User: The target is a PepSY domain-containing protein from Hymenobacter, possibly just one domain: MSSIPSRQPASTAAAASTEAQARAAVVRFVMQQPNAALYQLDSARVLEVDDHWQILVPRTDWAGRMPNKAAFDVDKQTGAVSPLAVK

The starting binder is a nanobody: QVQLVESGGGLVQAGGSLRLSCTASGRTFDDYVVAWFRQAPGKERDRVSAITWITGRTWYHDSVKGRFTISRDNAKNTVYLQMNSLKPEDTAVYYCAARQWGSSSSDSAYAYWGQGTQVTVSS

Folding the sequences together gives this model.
Amino acid sequence: MSSIPSRQPASTAAAASTEAQARAAVVRFVMQQPNAALYQLDSARVLEVDDHWQILVPRTDWAGRMPNKAAFDVDKQTGAVSPLAVK
Amino acid sequence: QVQLVESGGGLVQAGGSLRLSCTASGRTFDDYVVAWFRQAPGKERDRVSAITWITGRTWYHDSVKGRFTISRDNAKNTVYLQMNSLKPEDTAVYYCAARQWGSSSSDSAYAYWGQGTQVTVSS
């Protein structure tokens, strides 16, 4: 009797309670993007917002634009990263 | 070189409304937090409200929640403070100020300050 089919791996919940962890979460998120090389991750700016972080990352191809940075929200508890609308 | 100019202050009766404007000139500051502060004579300056320029996240001092609304119009480089249900205790000089992301949230991290606009609420 075969076992139950394999289940998906458990969610990788990597807390992002520190600025360094939040930056790392955004790095992992951006590295999945086809244009990852355009993100100046070492120049990111971080803002703590209650139980979340907001992180702005300059884009080399947006120099001279407004806005010239991409924005990301990071949940401190789960490490989940979401792009934010910027104006 | 960023300059901030406030306007919209004045005299108003208790229960009334005012809208303050803070217009930025110079370069864009998309990684900045813009805040309104107020200072009454003989009192320390208090942060009233703040907004992130680019993402629009807002904060309010408990004494103004539900009465004041901060907003921005990035096309006009302007931040607004809509003040409703005004009380005599809201009488103060109101300043707009800006700090960069990644700096301390303390008042000393605000690098750019307007000259202030007087708000007077009569009873």

Where do they meet?

Model: Mainly on the target's strands, around Arg45 to Val49 and Gln54 to Leu56, and the loop leading to Lys69. The binder's CDR1 supplies salt bridges, CDR2 mostly packs, and CDR3 lies against the strand carrying target Val46. Numbering is sequential along each chain, not an antibody scheme. Every effect described here is judged from the interface of a predicted structure, so structures and outcomes are computed, not measured.

User: The first mutant has methionine in place of Ile54, glutamate in place of Gln100 and methionine in place of Trp101. Ile54 packs against target Leu56, Pro67 and Val86, Gln100 against target Arg45, and Trp101 against target Arg45, Leu47 and Gln54 to Leu56.

Model: It underperforms the start in silico by a wide margin, with no reliable pose. Losing the broad ring at 101 may matter, but the three changes can't be separated.

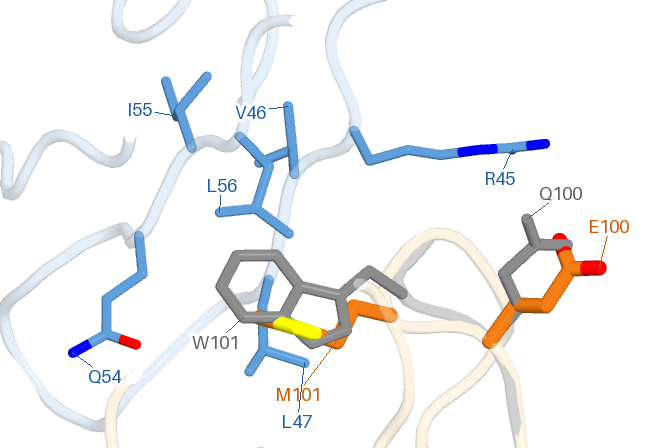
Methionine at 101 and glutamate at 100, overlaid on the earlier pose near target Arg45, Leu47 and Leu56, with old side chains gray, new ones orange and target residues blue. Each close-up shows one of several predicted models, with close polar atoms joined by dashes; the text follows the consensus of the predictions, so the two can differ.

User: What about phenylalanine in place of Trp101, with aspartate in place of Phe29, which has no steady target contact?

Model: This also underperforms badly, and no placement is trustworthy. Phe29 often anchors CDR1 in the nanobody's core, so a charge there could disturb the loop.

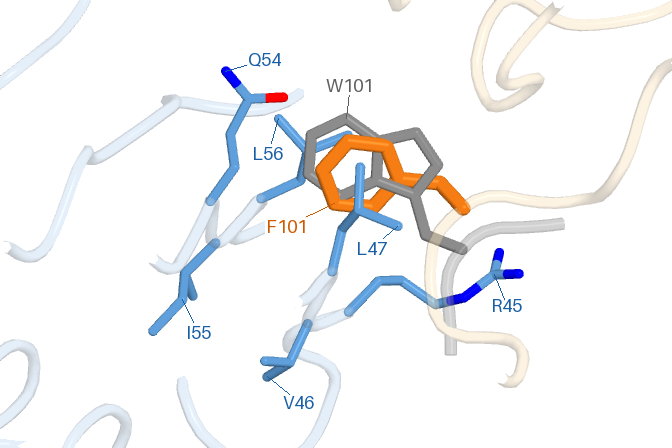
Phenylalanine at 101 near target Arg45, Leu47 and Leu56.

User: And phenylalanine in place of Trp101, with threonine in place of Ser104, which has no lasting partner?

Model: That outperforms the start and becomes the working design. Phe101 covers much the same patch, adding target Val46 and a backbone hydrogen bond to target Arg45, while Thr104 stays free. The smaller ring may sit closer to the strand, though neither change is isolated.

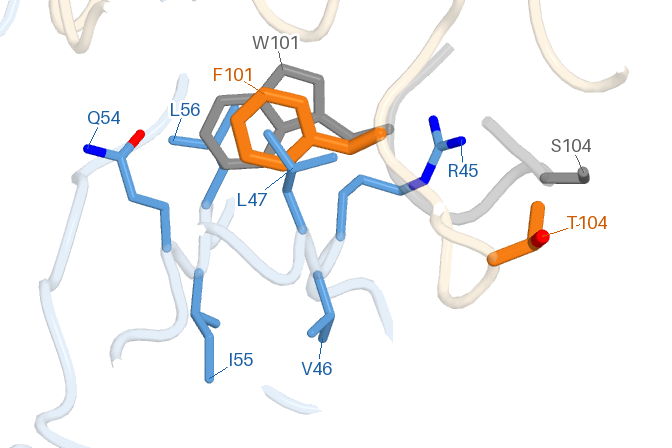
Phenylalanine at 101 and threonine at 104, with target Arg45, Val46 and Leu47.

User: Next come aspartate in place of Phe29, tyrosine in place of Ser106 and phenylalanine in place of Tyr110. Only Phe29 reaches the target, grazing Met66.

Model: The mutant heavily underperforms the working design. Asp29 forms a salt bridge with target Lys69, but binder Asp30 stops packing there, and binder Arg57 trades target Asp50 for Asp73. Positions 106 and 110 stay unengaged. The new bridge may come at the cost of CDR1's shape.

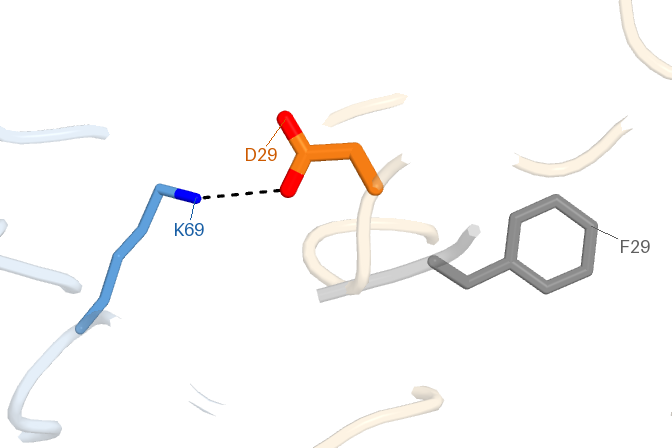
Aspartate at 29 with target Lys69.

User: How about glutamate in place of Asp30, serine in place of Thr55 and lysine in place of Arg57? Asp30 pairs with target Lys69, Thr55 hydrogen-bonds to target Gln54, and Arg57 pairs with target Asp50.

Model: It underperforms severely and finds no dependable pose. All three changes keep their charge or hydroxyl, so reach and shape probably matter at one or more of these positions.

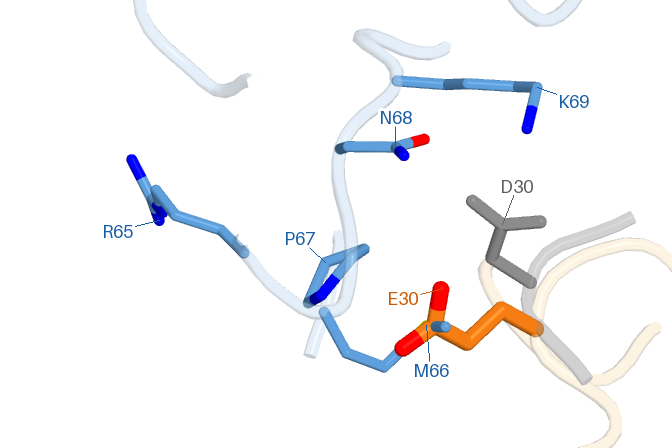
Glutamate at 30, overlaid on the earlier pose near target Met66 to Lys69.

User: Suppose it's just aspartate in place of Phe29, which brushes target Met66, and tyrosine in place of the unengaged Ser106.

Model: Again it underperforms by far, with its placement uncertain. Asp29 recurs in poor mutants, which makes it a suspect, but Tyr106 could contribute.

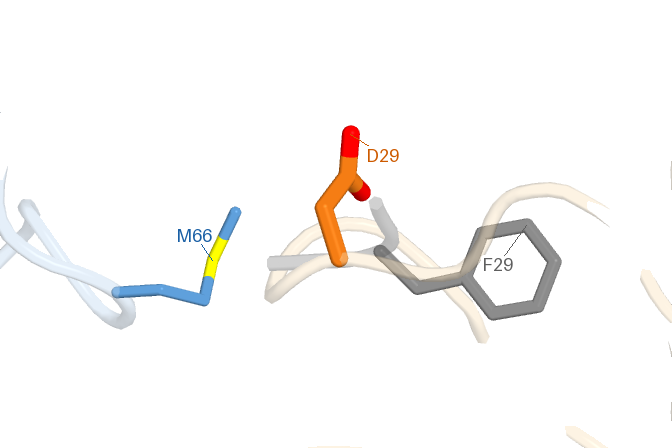
Aspartate at 29 with target Met66.

User: Then tyrosine in place of Ser106 and leucine in place of Asp107? Neither old residue holds the target.

Model: The pair underperforms sharply, without a convincing pose. No direct contact was at stake, so the cause is unclear; CDR3 may change shape.

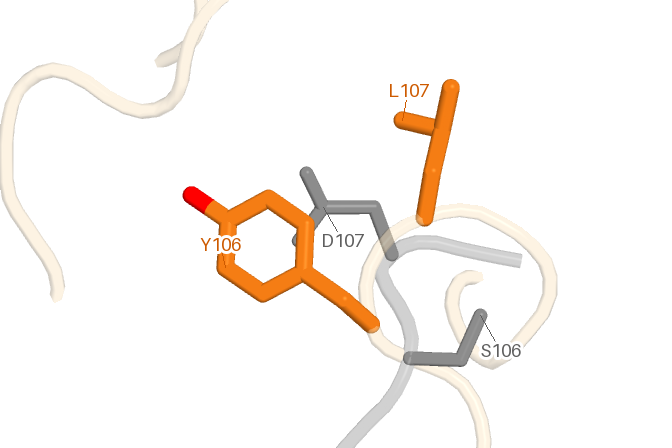
Tyrosine at 106 and leucine at 107, with no target residue close enough to draw.

User: What of leucine in place of Trp53 and phenylalanine in place of Tyr110, both without steady contacts?

Model: This one outperforms the working design and takes its place. Leu53 just grazes target Lys87, Phe110 stays clear, and binder Arg57 leaves target Val49 and Asp50 for Asp73. These contacts don't explain the gain.

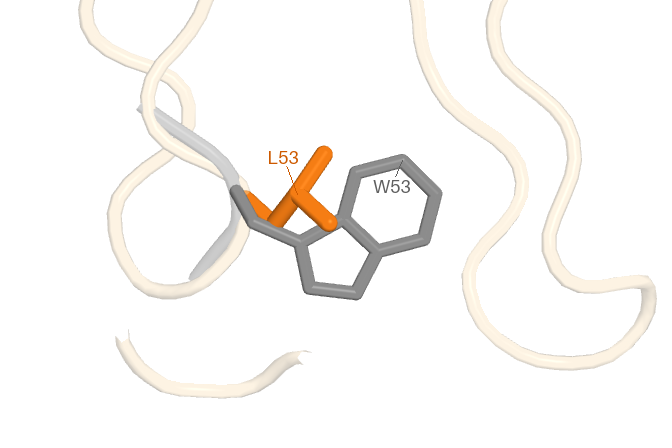
Leucine at 53, with no target residue close enough to draw.

User: Now take aspartate in place of Phe29, isoleucine in place of Thr52 and tyrosine in place of Ser106. Only Thr52 meets the target, lightly, at Leu47 and Gln54.

Model: The result underperforms greatly. Ile52 packs against target Gln54, Asp29 skims target Met66 and Tyr106 finds no partner, while binder Ser103 loses its hydrogen bond to target Glu19. Asp29 is again a plausible culprit.

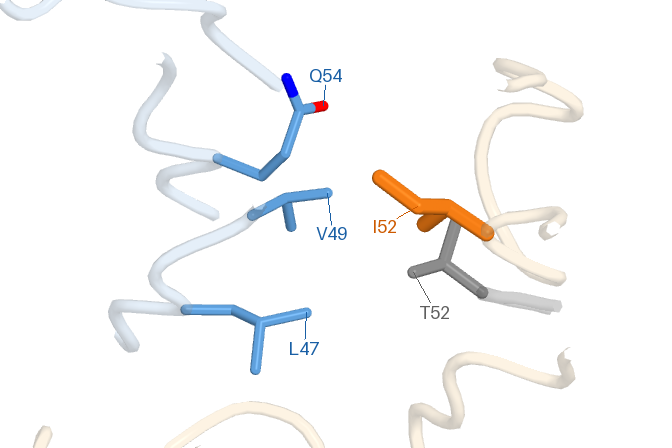
Isoleucine at 52 with target Leu47, Val49 and Gln54.

User: And valine in place of Thr55, with isoleucine in place of Ser103? Their hydroxyls can hydrogen-bond, and their partners are target Gln54 and Glu19, respectively.

Model: It underperforms. Val55 packs against target Leu84 and Val86, and Ile103 makes a backbone hydrogen bond to target Arg23, but both original bonds go. Binder Ser105 picks up Glu19, apparently without making up for the lost hydroxyls.

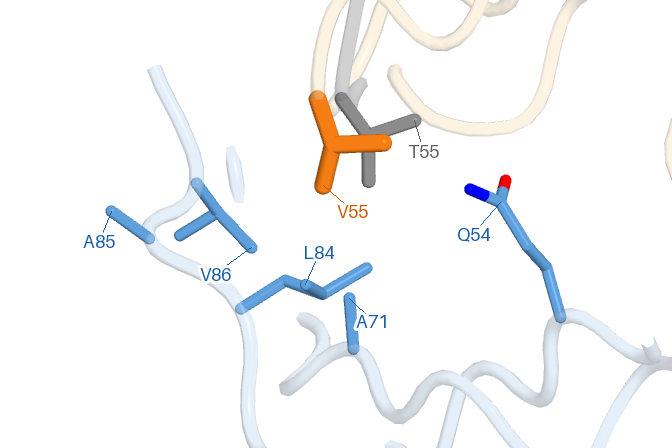
Valine at 55 with target Gln54, Leu84 and Val86.

User: What about isoleucine in place of Val34, which has no target partner, and aspartate in place of Gln100, which skims target Arg45?

Model: The mutant underperforms by a long way, and its pose is unresolved. An acid near arginine looks attractive, but either change could upset the loops' support, since position 34 usually faces the nanobody's core.

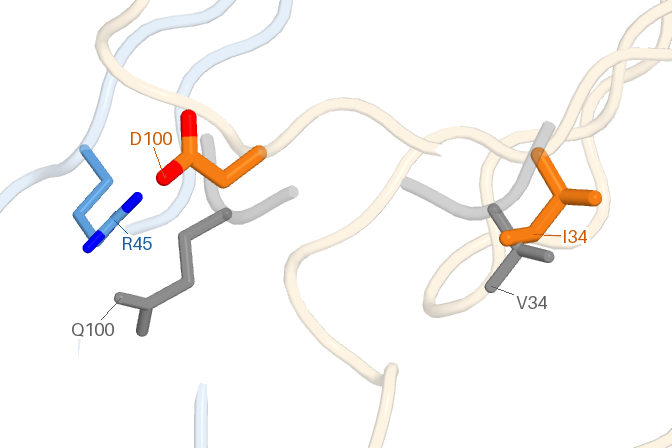
Aspartate at 100 and isoleucine at 34, with target Arg45.

User: Consider valine in place of Asp30 and lysine in place of Gly102. Asp30 binds along target Met66 to Lys69, and Gly102 pairs backbones with target Val46.

Model: This underperforms drastically. Lys102 keeps the backbone bond, but Val30 only brushes Met66. Binder Asp31 takes over Lys69, while binder Thr55 and Ser103 lose hydrogen bonds. Removing the carboxylate probably hurts, though the bulky lysine may too.

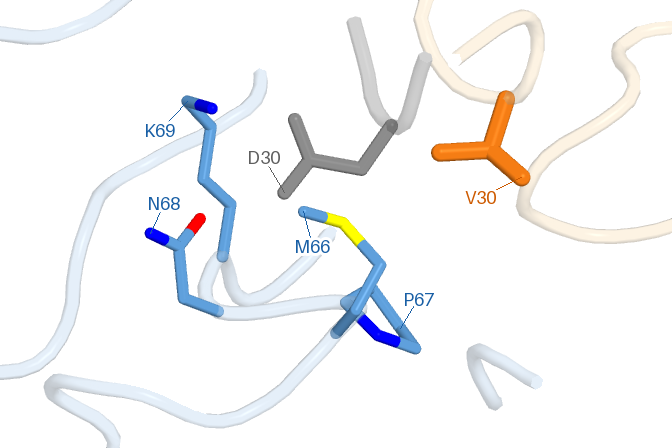
Valine at 30 with target Met66 to Lys69.

User: Next are isoleucine in place of Thr52, tyrosine in place of Ser106 and leucine in place of Asp107. Thr52 grazes target Leu47 and Gln54; the others are free.

Model: It outperforms by a wide margin and becomes the working design. Ile52 and Tyr106 both pack against target Leu47 and Val49. Tyr106 also hydrogen-bonds to target Asp50 and, like binder Thr104, pairs backbones with target Glu48. Binder Arg57 returns to Asp50, and Leu107 stays free. CDR3 seems to extend the target's sheet while covering its hydrophobic face. Each change appeared earlier in a poor mutant, so the benefit likely depends on the combination and its background.

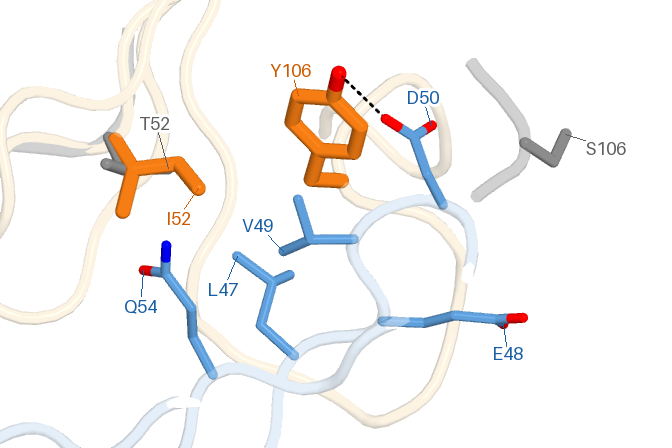
Tyrosine at 106 and isoleucine at 52 near target Leu47 to Asp50, with the old binder overlaid on the new pose.

User: From there, what about alanine in place of Asp31, which pairs with target Arg45, and glutamine in place of Tyr106, which lies along target Leu47 to Asp50?

Model: It underperforms markedly, with no credible pose. A salt bridge and an aromatic cover disappear together, and either loss could be responsible.

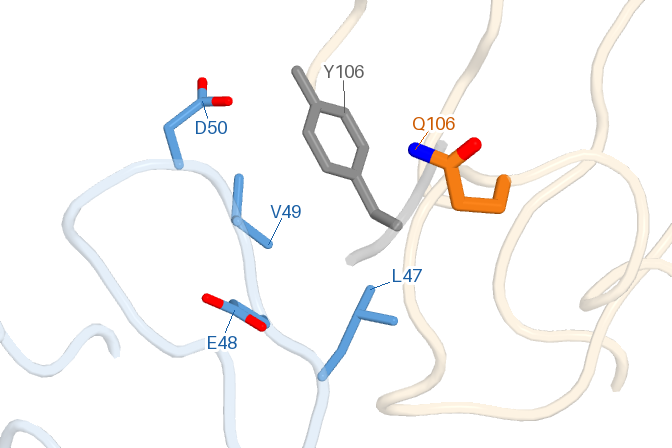
Glutamine at 106, overlaid on the earlier pose near target Leu47 to Asp50.

User: And isoleucine in place of Thr28, arginine in place of Asp30 and aspartate in place of Ser103? Thr28 brushes target Met66, Asp30 pairs with target Lys69, and Ser103 bonds to target Glu19 and Val46.

Model: That underperforms by far and lacks a settled pose. Repulsion is a reasonable guess, since arginine would face Lys69 and aspartate would face Glu19.

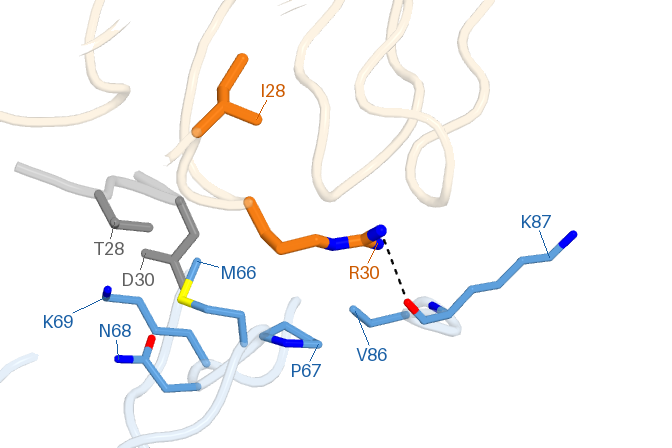
Arginine at 30 and isoleucine at 28 near target Met66 to Lys69.

User: How about aspartate in place of Gln100, which grazes target Arg45, and serine in place of Thr104, backbone-paired with target Glu48?

Model: It underperforms. Both positions keep those contacts, and Asp100 gains no salt bridge. Binder Asp30 loses its bonds to target Asn68 and Lys69, the latter passing to binder Asp31, and Phe101 leaves target Val46. The cost appears indirect.

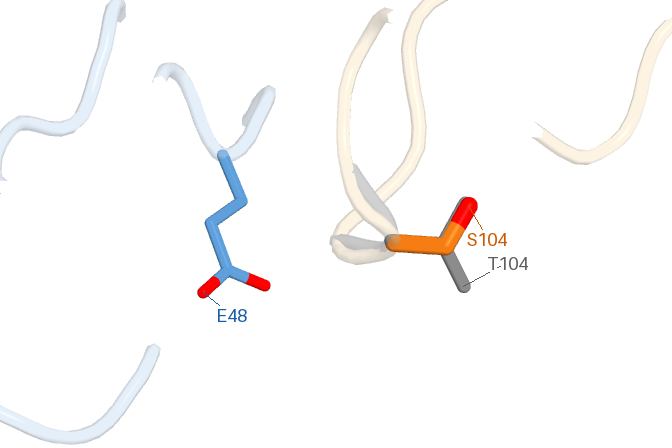
Serine at 104 with target Glu48.

User: What about tyrosine in place of Ile54 and valine in place of Tyr106? Ile54 nestles among target Leu56, Pro67, Lys69 and Val86, and Tyr106 covers target Leu47 and Val49.

Model: The pair underperforms heavily, leaving the pose in doubt. Tyrosine may crowd the site at 54, while valine may be too short at 106.

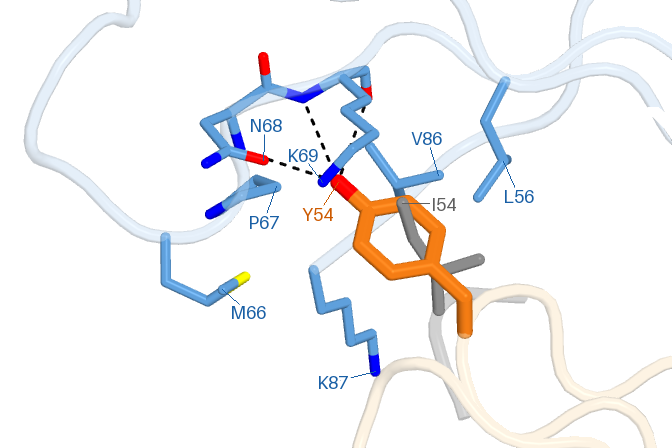
Tyrosine at 54 near target Leu56, Pro67 and Val86.

User: And histidine in place of Gln100, which skims target Arg45, with serine in place of Tyr106, which also bonds to target Asp50?

Model: This underperforms steeply too, with no reliable placement. Every replacement of Tyr106 fares poorly, suggesting its ring matters here, although each comes with another change.

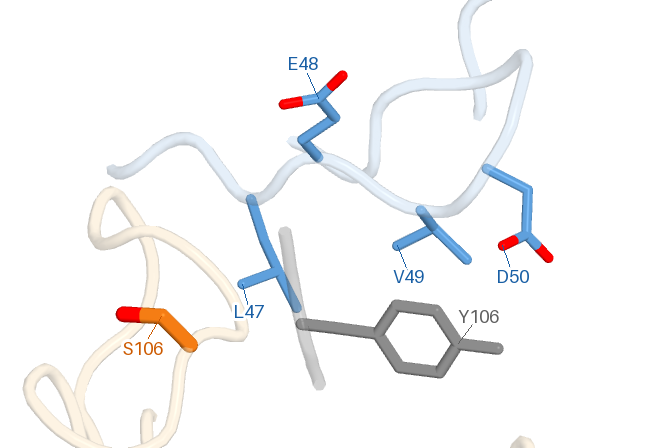
Serine at 106, overlaid on the earlier pose near target Leu47 to Asp50.

User: Which design is best overall?

Model: The working design, carrying Ile52, Leu53, Phe101, Thr104, Tyr106, Leu107 and Phe110. It far outperforms the start in silico, with a confidently predicted interface.

Its sequence is: QVQLVESGGGLVQAGGSLRLSCTASGRTFDDYVVAWFRQAPGKERDRVSAIILITGRTWYHDSVKGRFTISRDNAKNTVYLQMNSLKPEDTAVYYCAARQFGSTSYLSAFAYWGQGTQVTVSS

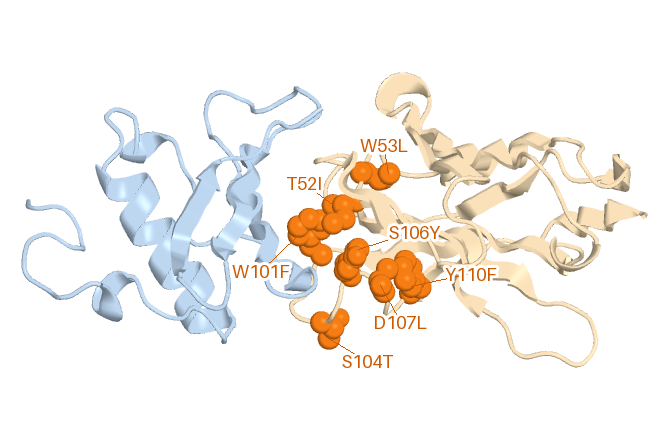
The final complex, with the target pale blue, the binder pale orange and side chains differing from the start as orange spheres.

User: So what does this target want from a binder?

Model: The predictions favor a CDR3 running along the target's strand, with Gly102, Ser103, Thr104 and Tyr106 pairing backbones with target Val46 and Glu48. They favor hydrophobic cover for target Leu47, Val49 and Leu56, from aromatic rings at binder positions 101 and 106 and branched side chains at 33, 52 and 54.

Around that core, they favor binder aspartates at 30 and 31 for target Lys69 and Arg45, arginine at 57 for target Asp50, and small hydroxyl side chains at 55 and 103 for target Gln54 and Glu19.

They disfavor aspartate at binder position 29, replacing Gln100 or Ile54, shrinking Tyr106, and removing or reversing those charges. Since changes always came in groups, these preferences are inferences about combinations more than verdicts on single residues.